The target is the epsilon subunit of the F1 ATP synthase from Bacteroidota: MILKVISAQGILFQGEVDSVTLPGTEGEFTVLRNHASLISTLEPGTVTYHHDGRSGEVQVNGGIVDVDNNVVSVCIY

The starting binder is a nanobody: EVQVVESGGGLVQPGGSLRLSCAASGFDVSKFRAGMAWYRQAPGNQHERVAIIFLFGYTKYPDSVKGRFTISRDNAKNTGYLQMNSLKSEDTAVYYCARILINRATDKLSFYWGQGTQVTVSS

This is the structural model for those sequences.
């Protein structure tokens, strides 16, 4: 599964991940492989991702997420 | 009220091209962040998203159309486009434009759909 974090300045992160946890406006949620297609808004908070026992975080001030075909695309404000 | 109108569909031979248009009106563009997507539906099939354009011009395409279809927009005219090249019989469907509006004040996401435009690829 691929995570992309995109801003007005360009791609801030791109990499393979096993899971992504996102601060949705309707509550925090986690995306795994083969997650159903989804478009949602994000509130200010932390995007957390894991790959092969390693993890990372991206702080966001809000944004939009698109989950489709094992690609998680996060456009931050 | 928000209105979305697709146009530009028609009959074309395999290998041909069409450009679809998606005109939108009825909302204050300064109050929203906007995205746009194109979907298609052939008889007996579920809707398939064939293109999406997000904030900052970020785009996504499924493998079935990647390299052949290009989504774009003209924000001054509040109009979006789908350029379809190298068309195949499998591309025959009704094509729908969706406008994805995010209220800047509330972060509420809303979808607005047009009536669809028929694309037929047949020799």
């Amino acid at each position: 599964m691929i995570l992309k974090v995109i801003s007005a300045q360009g791609i801030l992160f791109q990499g393979e991940v096993d899971s992504v946890t996102l601060p949705g406006t309707e509550g925090e949620f986690t995306v795994l492989r083969n997650h159903a297609s989804l478009i949602s808004t994000l509130e200010p908070g932390t995007v957390t991702y894991h790959h092969d026992g390693r993890s990372g975080e991206v702080q966001v001030n809000g944004g939009i997420v698109d989950v489709d075909n094992n690609v998680v695309s996060v456009c931050i404000y | 009220e928000v209105q979305v109108v697709e146009s530009g569909g028609g009959l074309v031979q395999p290998g041909g091209s069409l450009r679809l248009s998606c005109a939108a009106s009825g909302f204050d563009v300064s109050k929203f962040r906007a995205g746009m997507a194109w979907y298609r539906q052939a008889p007996g099939n579920q809707h398939e998203r064939v293109a999406i354009i997000f904030l900052f011009g970020y785009t996504k395409y499924p493998d079935s159309v990647k390299g052949r279809f290009t989504i774009s927009r003209d924000n001054a005219k509040n109009t979006g486009y789908l350029q379809m090249n190298s068309l195949k019989s499998e591309d025959t469907a009704v094509y729908y434009c969706a406008r994805i509006l995010i209220n800047r004040a509330t972060d509420k996401l809303s979808f607005y759909w047009g009536q669809g435009t028929q694309v037929t690829v047949s020799s």

The site lies mostly on the target's strands, where a hydrophobic patch of Ile6, Ile64 and Cys75 is accompanied by polar residues such as Thr41, Ser73 and Asp66. The nanobody covers the patch with CDR2 and lays CDR3 along target residues Ile39 to Thr41. Its CDR1 residue Arg33 meets the target's Tyr77, and its framework residue Arg49 forms salt bridges with the target's Asp66 and Asp68. Numbering runs sequentially along each chain and follows no antibody scheme.

All structures and outcomes here are computed predictions, and none comes from an assay. Each step makes one substitution in the parent, meaning the best design so far.

What happens on changing the binder's Phe56 to Ser? This CDR2 ring rests against the target's Ser7, Ala8 and Ile76. The variant is predicted to bind far worse, and the starting design remains the parent. No reliable pose emerges, so there are no new contacts to inspect, but serine is probably too small to replace the ring.

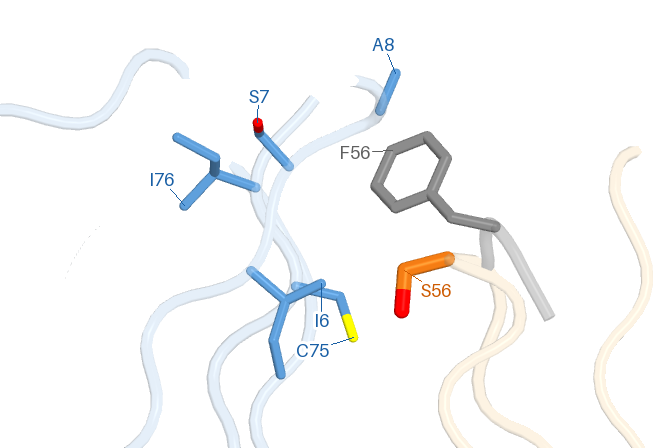
Phe56 to Ser on the parent's pose, with the old side chain gray, the new one orange, and target residues including Ser7, Ala8 and Ile76 blue. Throughout, dashed lines are the polar contacts of just the one model drawn; the text counts only contacts that most of the models share.

How about Ile102 to Leu, in CDR3, where the isoleucine touches the target's Thr41 and Ile64? Predicted binding is far worse, and the complex cannot be modelled with confidence. The two side chains share a size and a hydrophobic character, which suggests that the position of the branch matters to the fit.

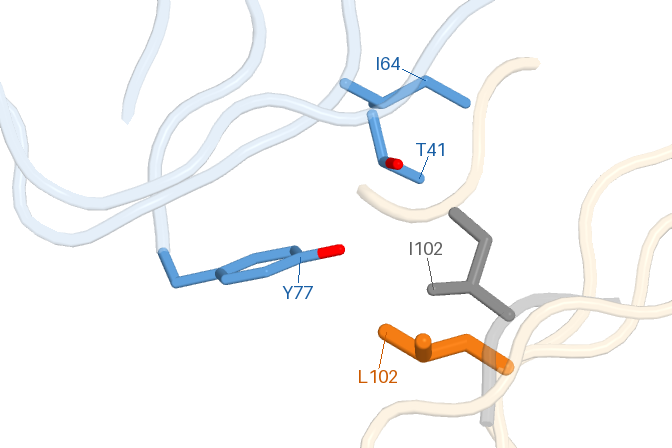
Ile102 to Leu on the parent's pose, beside target Thr41, Ile64 and Tyr77.

What does Phe56 to Asn do, putting an amide where the ring meets the target's Ser7, Ala8 and Ile76? This design is predicted to bind far worse. It finds no convincing placement, perhaps because a short polar group cannot cover the same nonpolar surface.

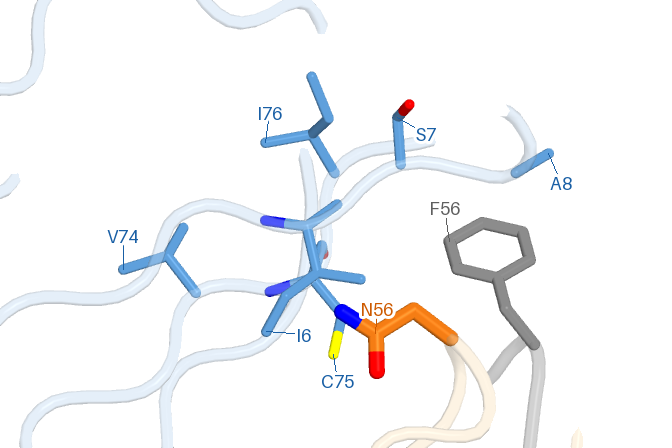
Phe56 to Asn on the parent's pose, near target Ser7, Ala8 and Ile76.

And Leu109 to Phe? This CDR3 leucine lies along the target's Ile39, Ser40 and Thr41. The prediction is much worse than for the parent, with no dependable binding geometry. A rigid ring may be too bulky to sit against this strand.

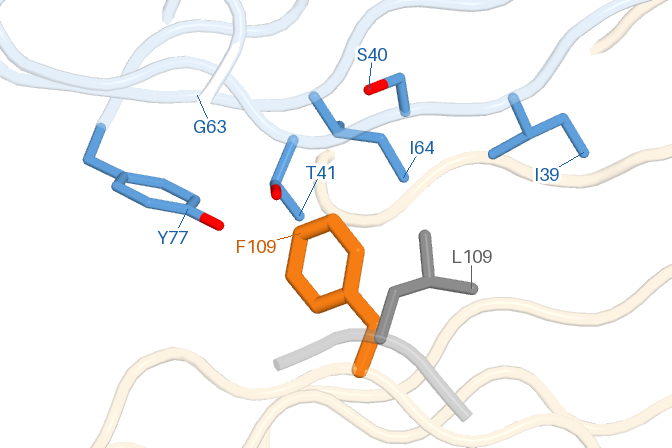
Leu109 to Phe on the parent's pose, with target Ile39, Ser40, Thr41 and Ile64.

What comes of changing Ile52 to Arg, at a CDR2 position that only grazes the target's Ile39 and Asp66? Binding is predicted to be far worse. Arginine could in principle pair with the aspartate, but there is no trustworthy pose to support that. Its long, charged side chain may instead crowd its neighbours.

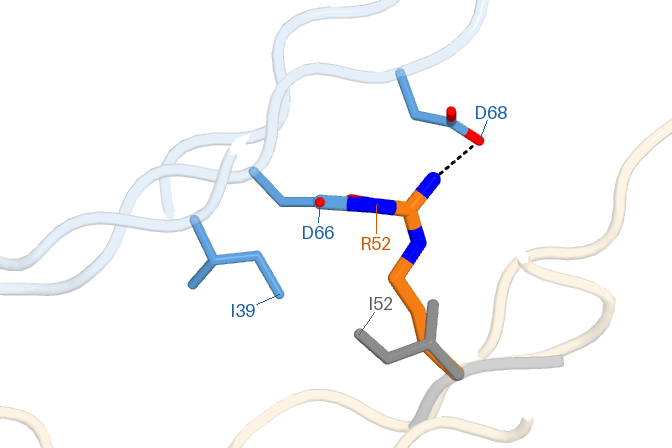
Ile52 to Arg, with target Ile39, Asp66 and Asp68.

How does Phe56 to Leu fare, with an aliphatic group replacing the ring beside the target's Ser7, Ala8 and Ile76? It is predicted to bind far worse, and its placement is uncertain. Hydrophobicity alone appears insufficient here, and the broad, flat face of a ring may be needed.

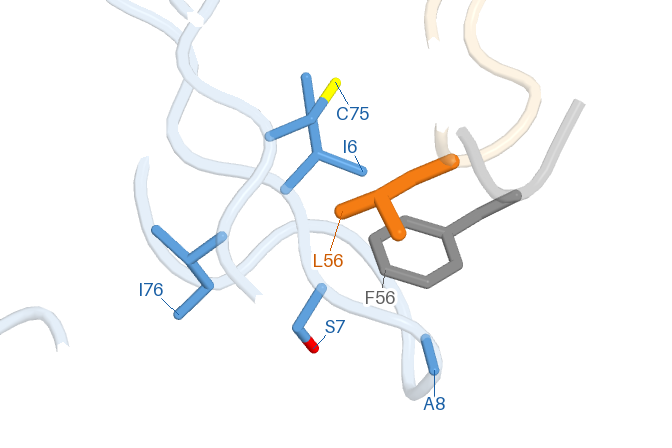
Phe56 to Leu on the parent's pose, facing target Ser7, Ala8 and Ile76.

What is the effect of Asp107 to Asn? This CDR3 aspartate uses its backbone to hydrogen bond with the target's Thr41. The variant is predicted to bind better and becomes the parent. Asn107 keeps that bond, settles against Thr41, and adds hydrogen bonds to the target's Glu43 and the backbone of Leu42. The binder's Phe56 also gains contact with target Ile6. The likely reason is that the amide removes a negative charge near Glu43 and donates hydrogen bonds that a carboxylate cannot.

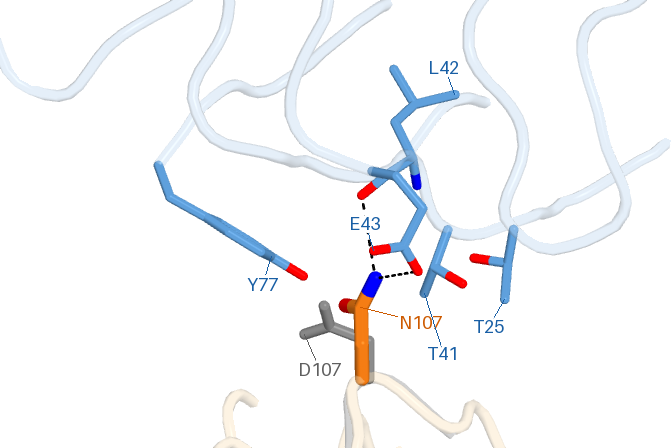
Asp107 to Asn, with target Thr41, Leu42 and Glu43.

What about Tyr58 to Ile? This CDR2 tyrosine spans the target's Lys4, Ile6, Ser73 and Cys75 and hydrogen bonds to Ser73. The substitution makes predicted binding far worse. Isoleucine retains only Ile6 and Cys75, although the binder's Lys60 gains a hydrogen bond to the backbone of target Asp66. Losing the tyrosine's reach and its bond to Ser73 probably outweighs that gain.

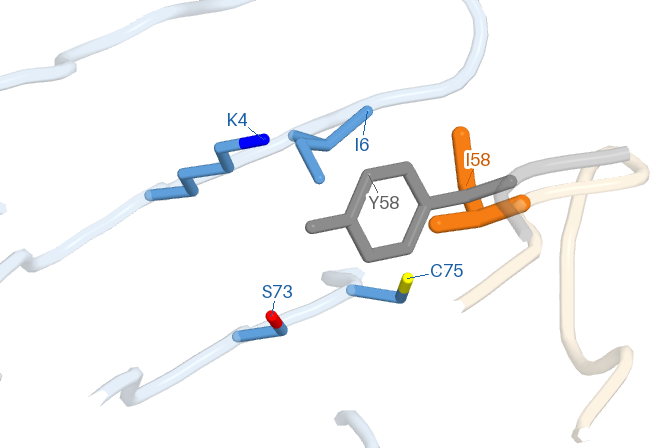
Tyr58 to Ile, with target Lys4, Ile6, Ser73 and Cys75.

Where does Asn107 to Leu lead, replacing the binder residue that bonds to the target's Thr41, Leu42 and Glu43? The design is predicted to bind far worse. Leucine keeps the backbone bond to Thr41 and touches target Thr25 and Glu43, but its side chain cannot hydrogen bond, which is the likely cost. Elsewhere, the binder's Phe56 loses contact with target Ile6, and its Lys60 with target Val71.

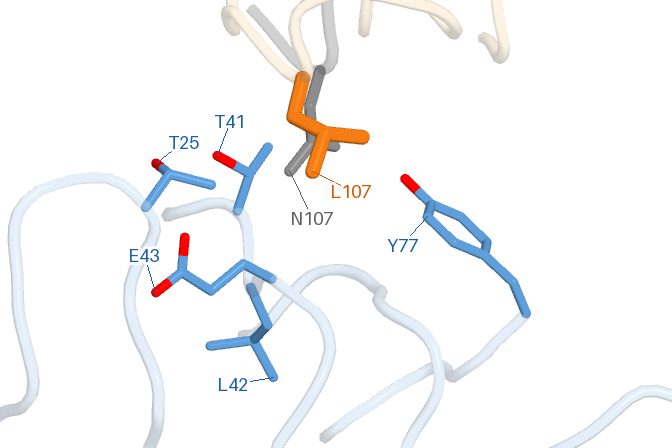
Asn107 to Leu, with target Thr25, Thr41, Leu42 and Glu43.

What happens with Phe56 to Tyr, which adds a hydroxyl to the ring now touching the target's Ile6, Ser7, Ala8 and Ile76? Better binding is predicted, and Tyr56 is carried forward alongside Asn107. The ring's close packing narrows to Ser7 and Ala8, but the tyrosine hydrogen bonds to the backbone of Ile76. The binder's Asn107 also gains a hydrogen bond to target Tyr77. The benefit plausibly comes from keeping an aromatic face while adding a polar anchor.

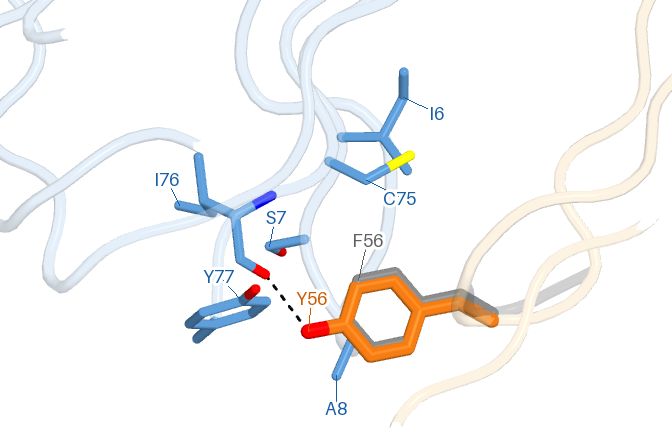
Phe56 to Tyr, with target Ser7, Ala8, Ile76 and Tyr77.

How does Asn107 to Leu play out in this parent, where the asparagine bonds to the target's Thr41, Leu42, Glu43 and Tyr77? Once again the variant is predicted to bind far worse. Leucine merely brushes Thr41, Leu42 and Tyr77, and even the backbone bond is gone, supporting the idea that polar contacts hold this part of CDR3 in place.

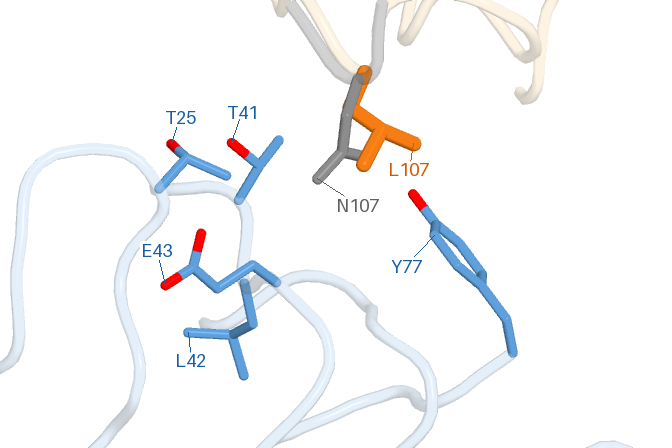
Asn107 to Leu, with target Thr41, Leu42, Glu43 and Tyr77.

What about Phe54 to Leu? This CDR2 ring contacts the target's Ile64, Asp66 and Cys75. The design is predicted to bind better, so Leu54 joins the parent. The leucine itself touches only Cys75, but the binder's Tyr56 now reaches target Ile6 and Cys75, and its Leu109 reaches target Ile64. A smaller side chain may let the surrounding residues seat more closely on the hydrophobic patch.

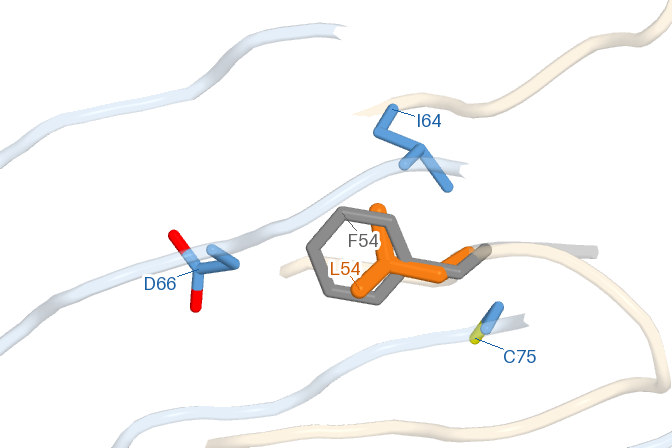
Phe54 to Leu, with target Ile64, Asp66 and Cys75.

What does Asn107 to Pro do at the binder position linked to the target's Thr41, Leu42, Glu43 and Tyr77? Predicted binding gets worse. Only the backbone bond to Thr41 survives, presumably through proline's carbonyl, and the missing amide is the simplest explanation for the decline.

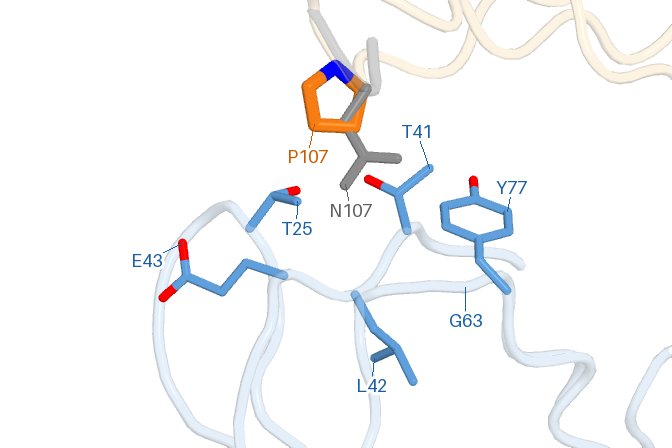
Asn107 to Pro, near target Thr41, Leu42, Glu43 and Tyr77.

And Asn107 to His, exchanging one polar side chain for another among those same target partners? This variant is also predicted to bind worse. Histidine makes only glancing contact with Thr41. The binder's Leu109 loses target Ile64, while its Lys60 gains a bond to the backbone of target Asp66. Although histidine can hydrogen bond, its ring probably cannot match the amide's geometry.

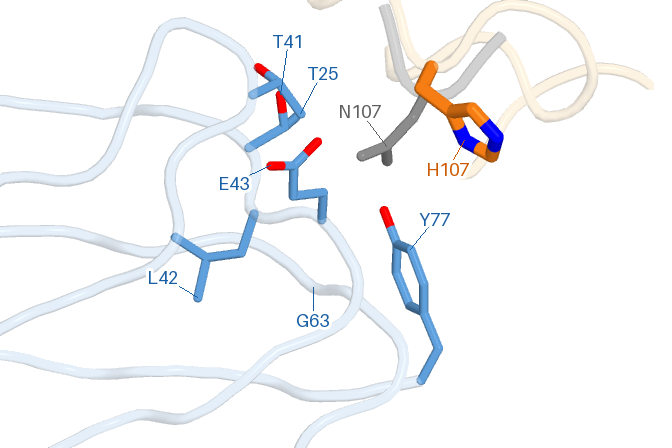
Asn107 to His, beside target Thr41, Leu42, Glu43 and Tyr77.

What follows from Ile52 to His, where the binder's isoleucine lightly touches the target's Ile39 and Asp66? The result is far worse predicted binding. Histidine presses against Asp66, but the binder's Tyr56 loses target Ile6. Its Tyr58 picks up target Ile11 while giving up Lys4 and the hydrogen bond to Ser73. This suggests that Ile52 helps position CDR2 despite having little direct contact.

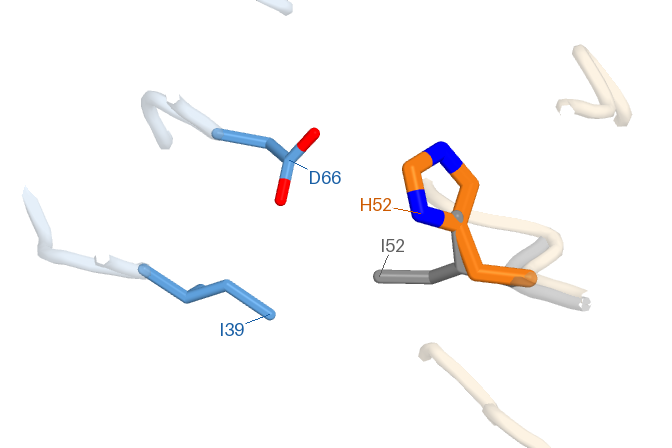
Ile52 to His, with target Ile39 and Asp66.

How does Tyr56 to Trp compare? The binder's tyrosine now lies against the target's Ile6, Ser7, Ala8, Cys75 and Ile76, and bonds to the Ile76 backbone. Predicted binding is about the same, and the parent keeps Tyr56. Tryptophan preserves that hydrogen bond and the contacts with Ile6, Ser7 and Ala8, so another aromatic side chain with a donor seems able to do much the same job.

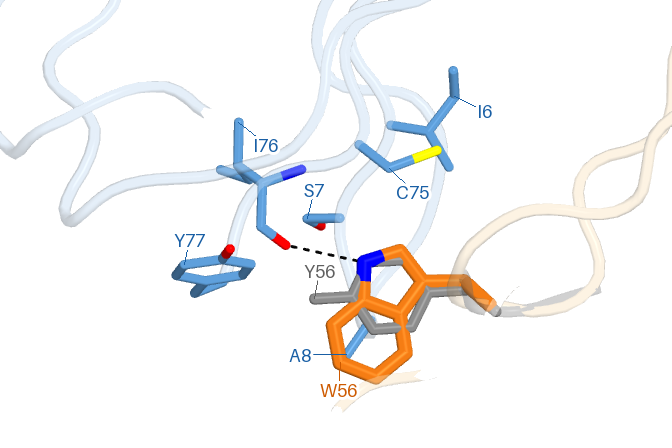
Tyr56 to Trp, with target Ile6, Ser7, Ala8 and Ile76.

What of Tyr58 to Trp, at the binder position that covers the target's Lys4, Ile6 and Cys75 and bonds to Ser73? It is predicted to bind worse. Tryptophan touches target Ile6, Asp66 and Ser73 without the hydrogen bond, and the binder's Lys60 loses both its packing against Asp66 and its own bond to Ser73. The wider ring appears to intrude on the lysine.

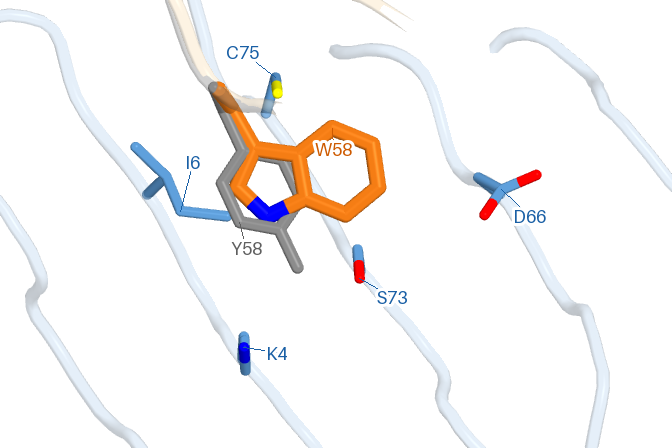
Tyr58 to Trp, with target Lys4, Ile6, Asp66, Ser73 and Cys75.

What happens on changing Leu55 to Phe, where CDR2 meets the target's Ile64, Cys75 and Tyr77? Worse binding is predicted. Phenylalanine reaches the same partners, but the binder's adjacent Tyr56 loses its packing against target Cys75 and Ile76, possibly because the added bulk nudges it away.

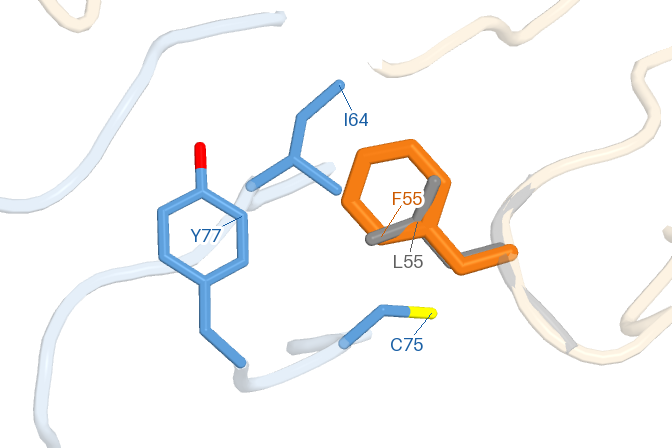
Leu55 to Phe, with target Ile64, Cys75 and Tyr77.

How does the binder respond to Tyr56 to Arg, replacing the ring that sits among the target's Ile6, Ser7, Ala8, Cys75 and Ile76? It is predicted to bind far worse and has no well-defined pose. Arginine offers length and hydrogen bond donors, but these apparently cannot stand in for a neutral aromatic ring.

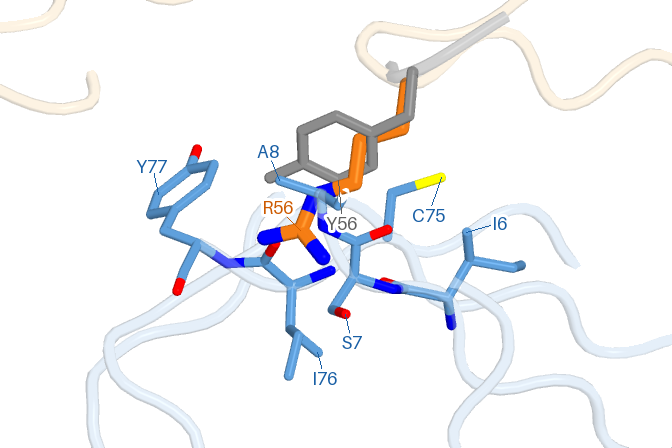
Tyr56 to Arg on the parent's pose, with target Ile6, Ser7, Ala8, Cys75 and Ile76.

The best design of the series combines Phe54 to Leu, Phe56 to Tyr and Asp107 to Asn. It is predicted to bind far better than the start, and its interface is modelled with confidence.

Its sequence is: EVQVVESGGGLVQPGGSLRLSCAASGFDVSKFRAGMAWYRQAPGNQHERVAIILLYGYTKYPDSVKGRFTISRDNAKNTGYLQMNSLKSEDTAVYYCARILINRATNKLSFYWGQGTQVTVSS

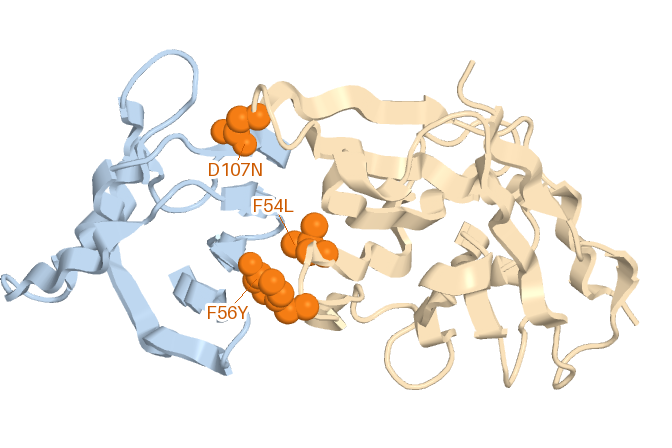
The whole final complex, with the target pale blue, the binder pale orange, and the binder's Leu54, Tyr56 and Asn107 side chains as orange spheres.

Against this target, the predictions favor a closely fitted hydrophobic centre with well-placed hydrogen bonds around it. In CDR2, that means leucine over phenylalanine at binder positions 54 and 55, tyrosine at 58, and an aromatic ring at 56, preferably tyrosine or tryptophan to bond with the target's Ile76 backbone. In CDR3, they favor asparagine at 107, a small neutral donor beside the target's Leu42 and Glu43, with Ile102 and Leu109 against target Thr41 and Ile64. The binder's Arg49 and Lys60 supply modelled salt bridges to the target's aspartates, though neither is varied here.

The predictions disfavor non-aromatic residues at binder position 56, loss of the amide at 107, and extra bulk at 52, 55, 58 or 109. Even moving a branch at 102 is costly, so each side chain is best judged by its shape and its effect on its neighbours as well as by its own contacts.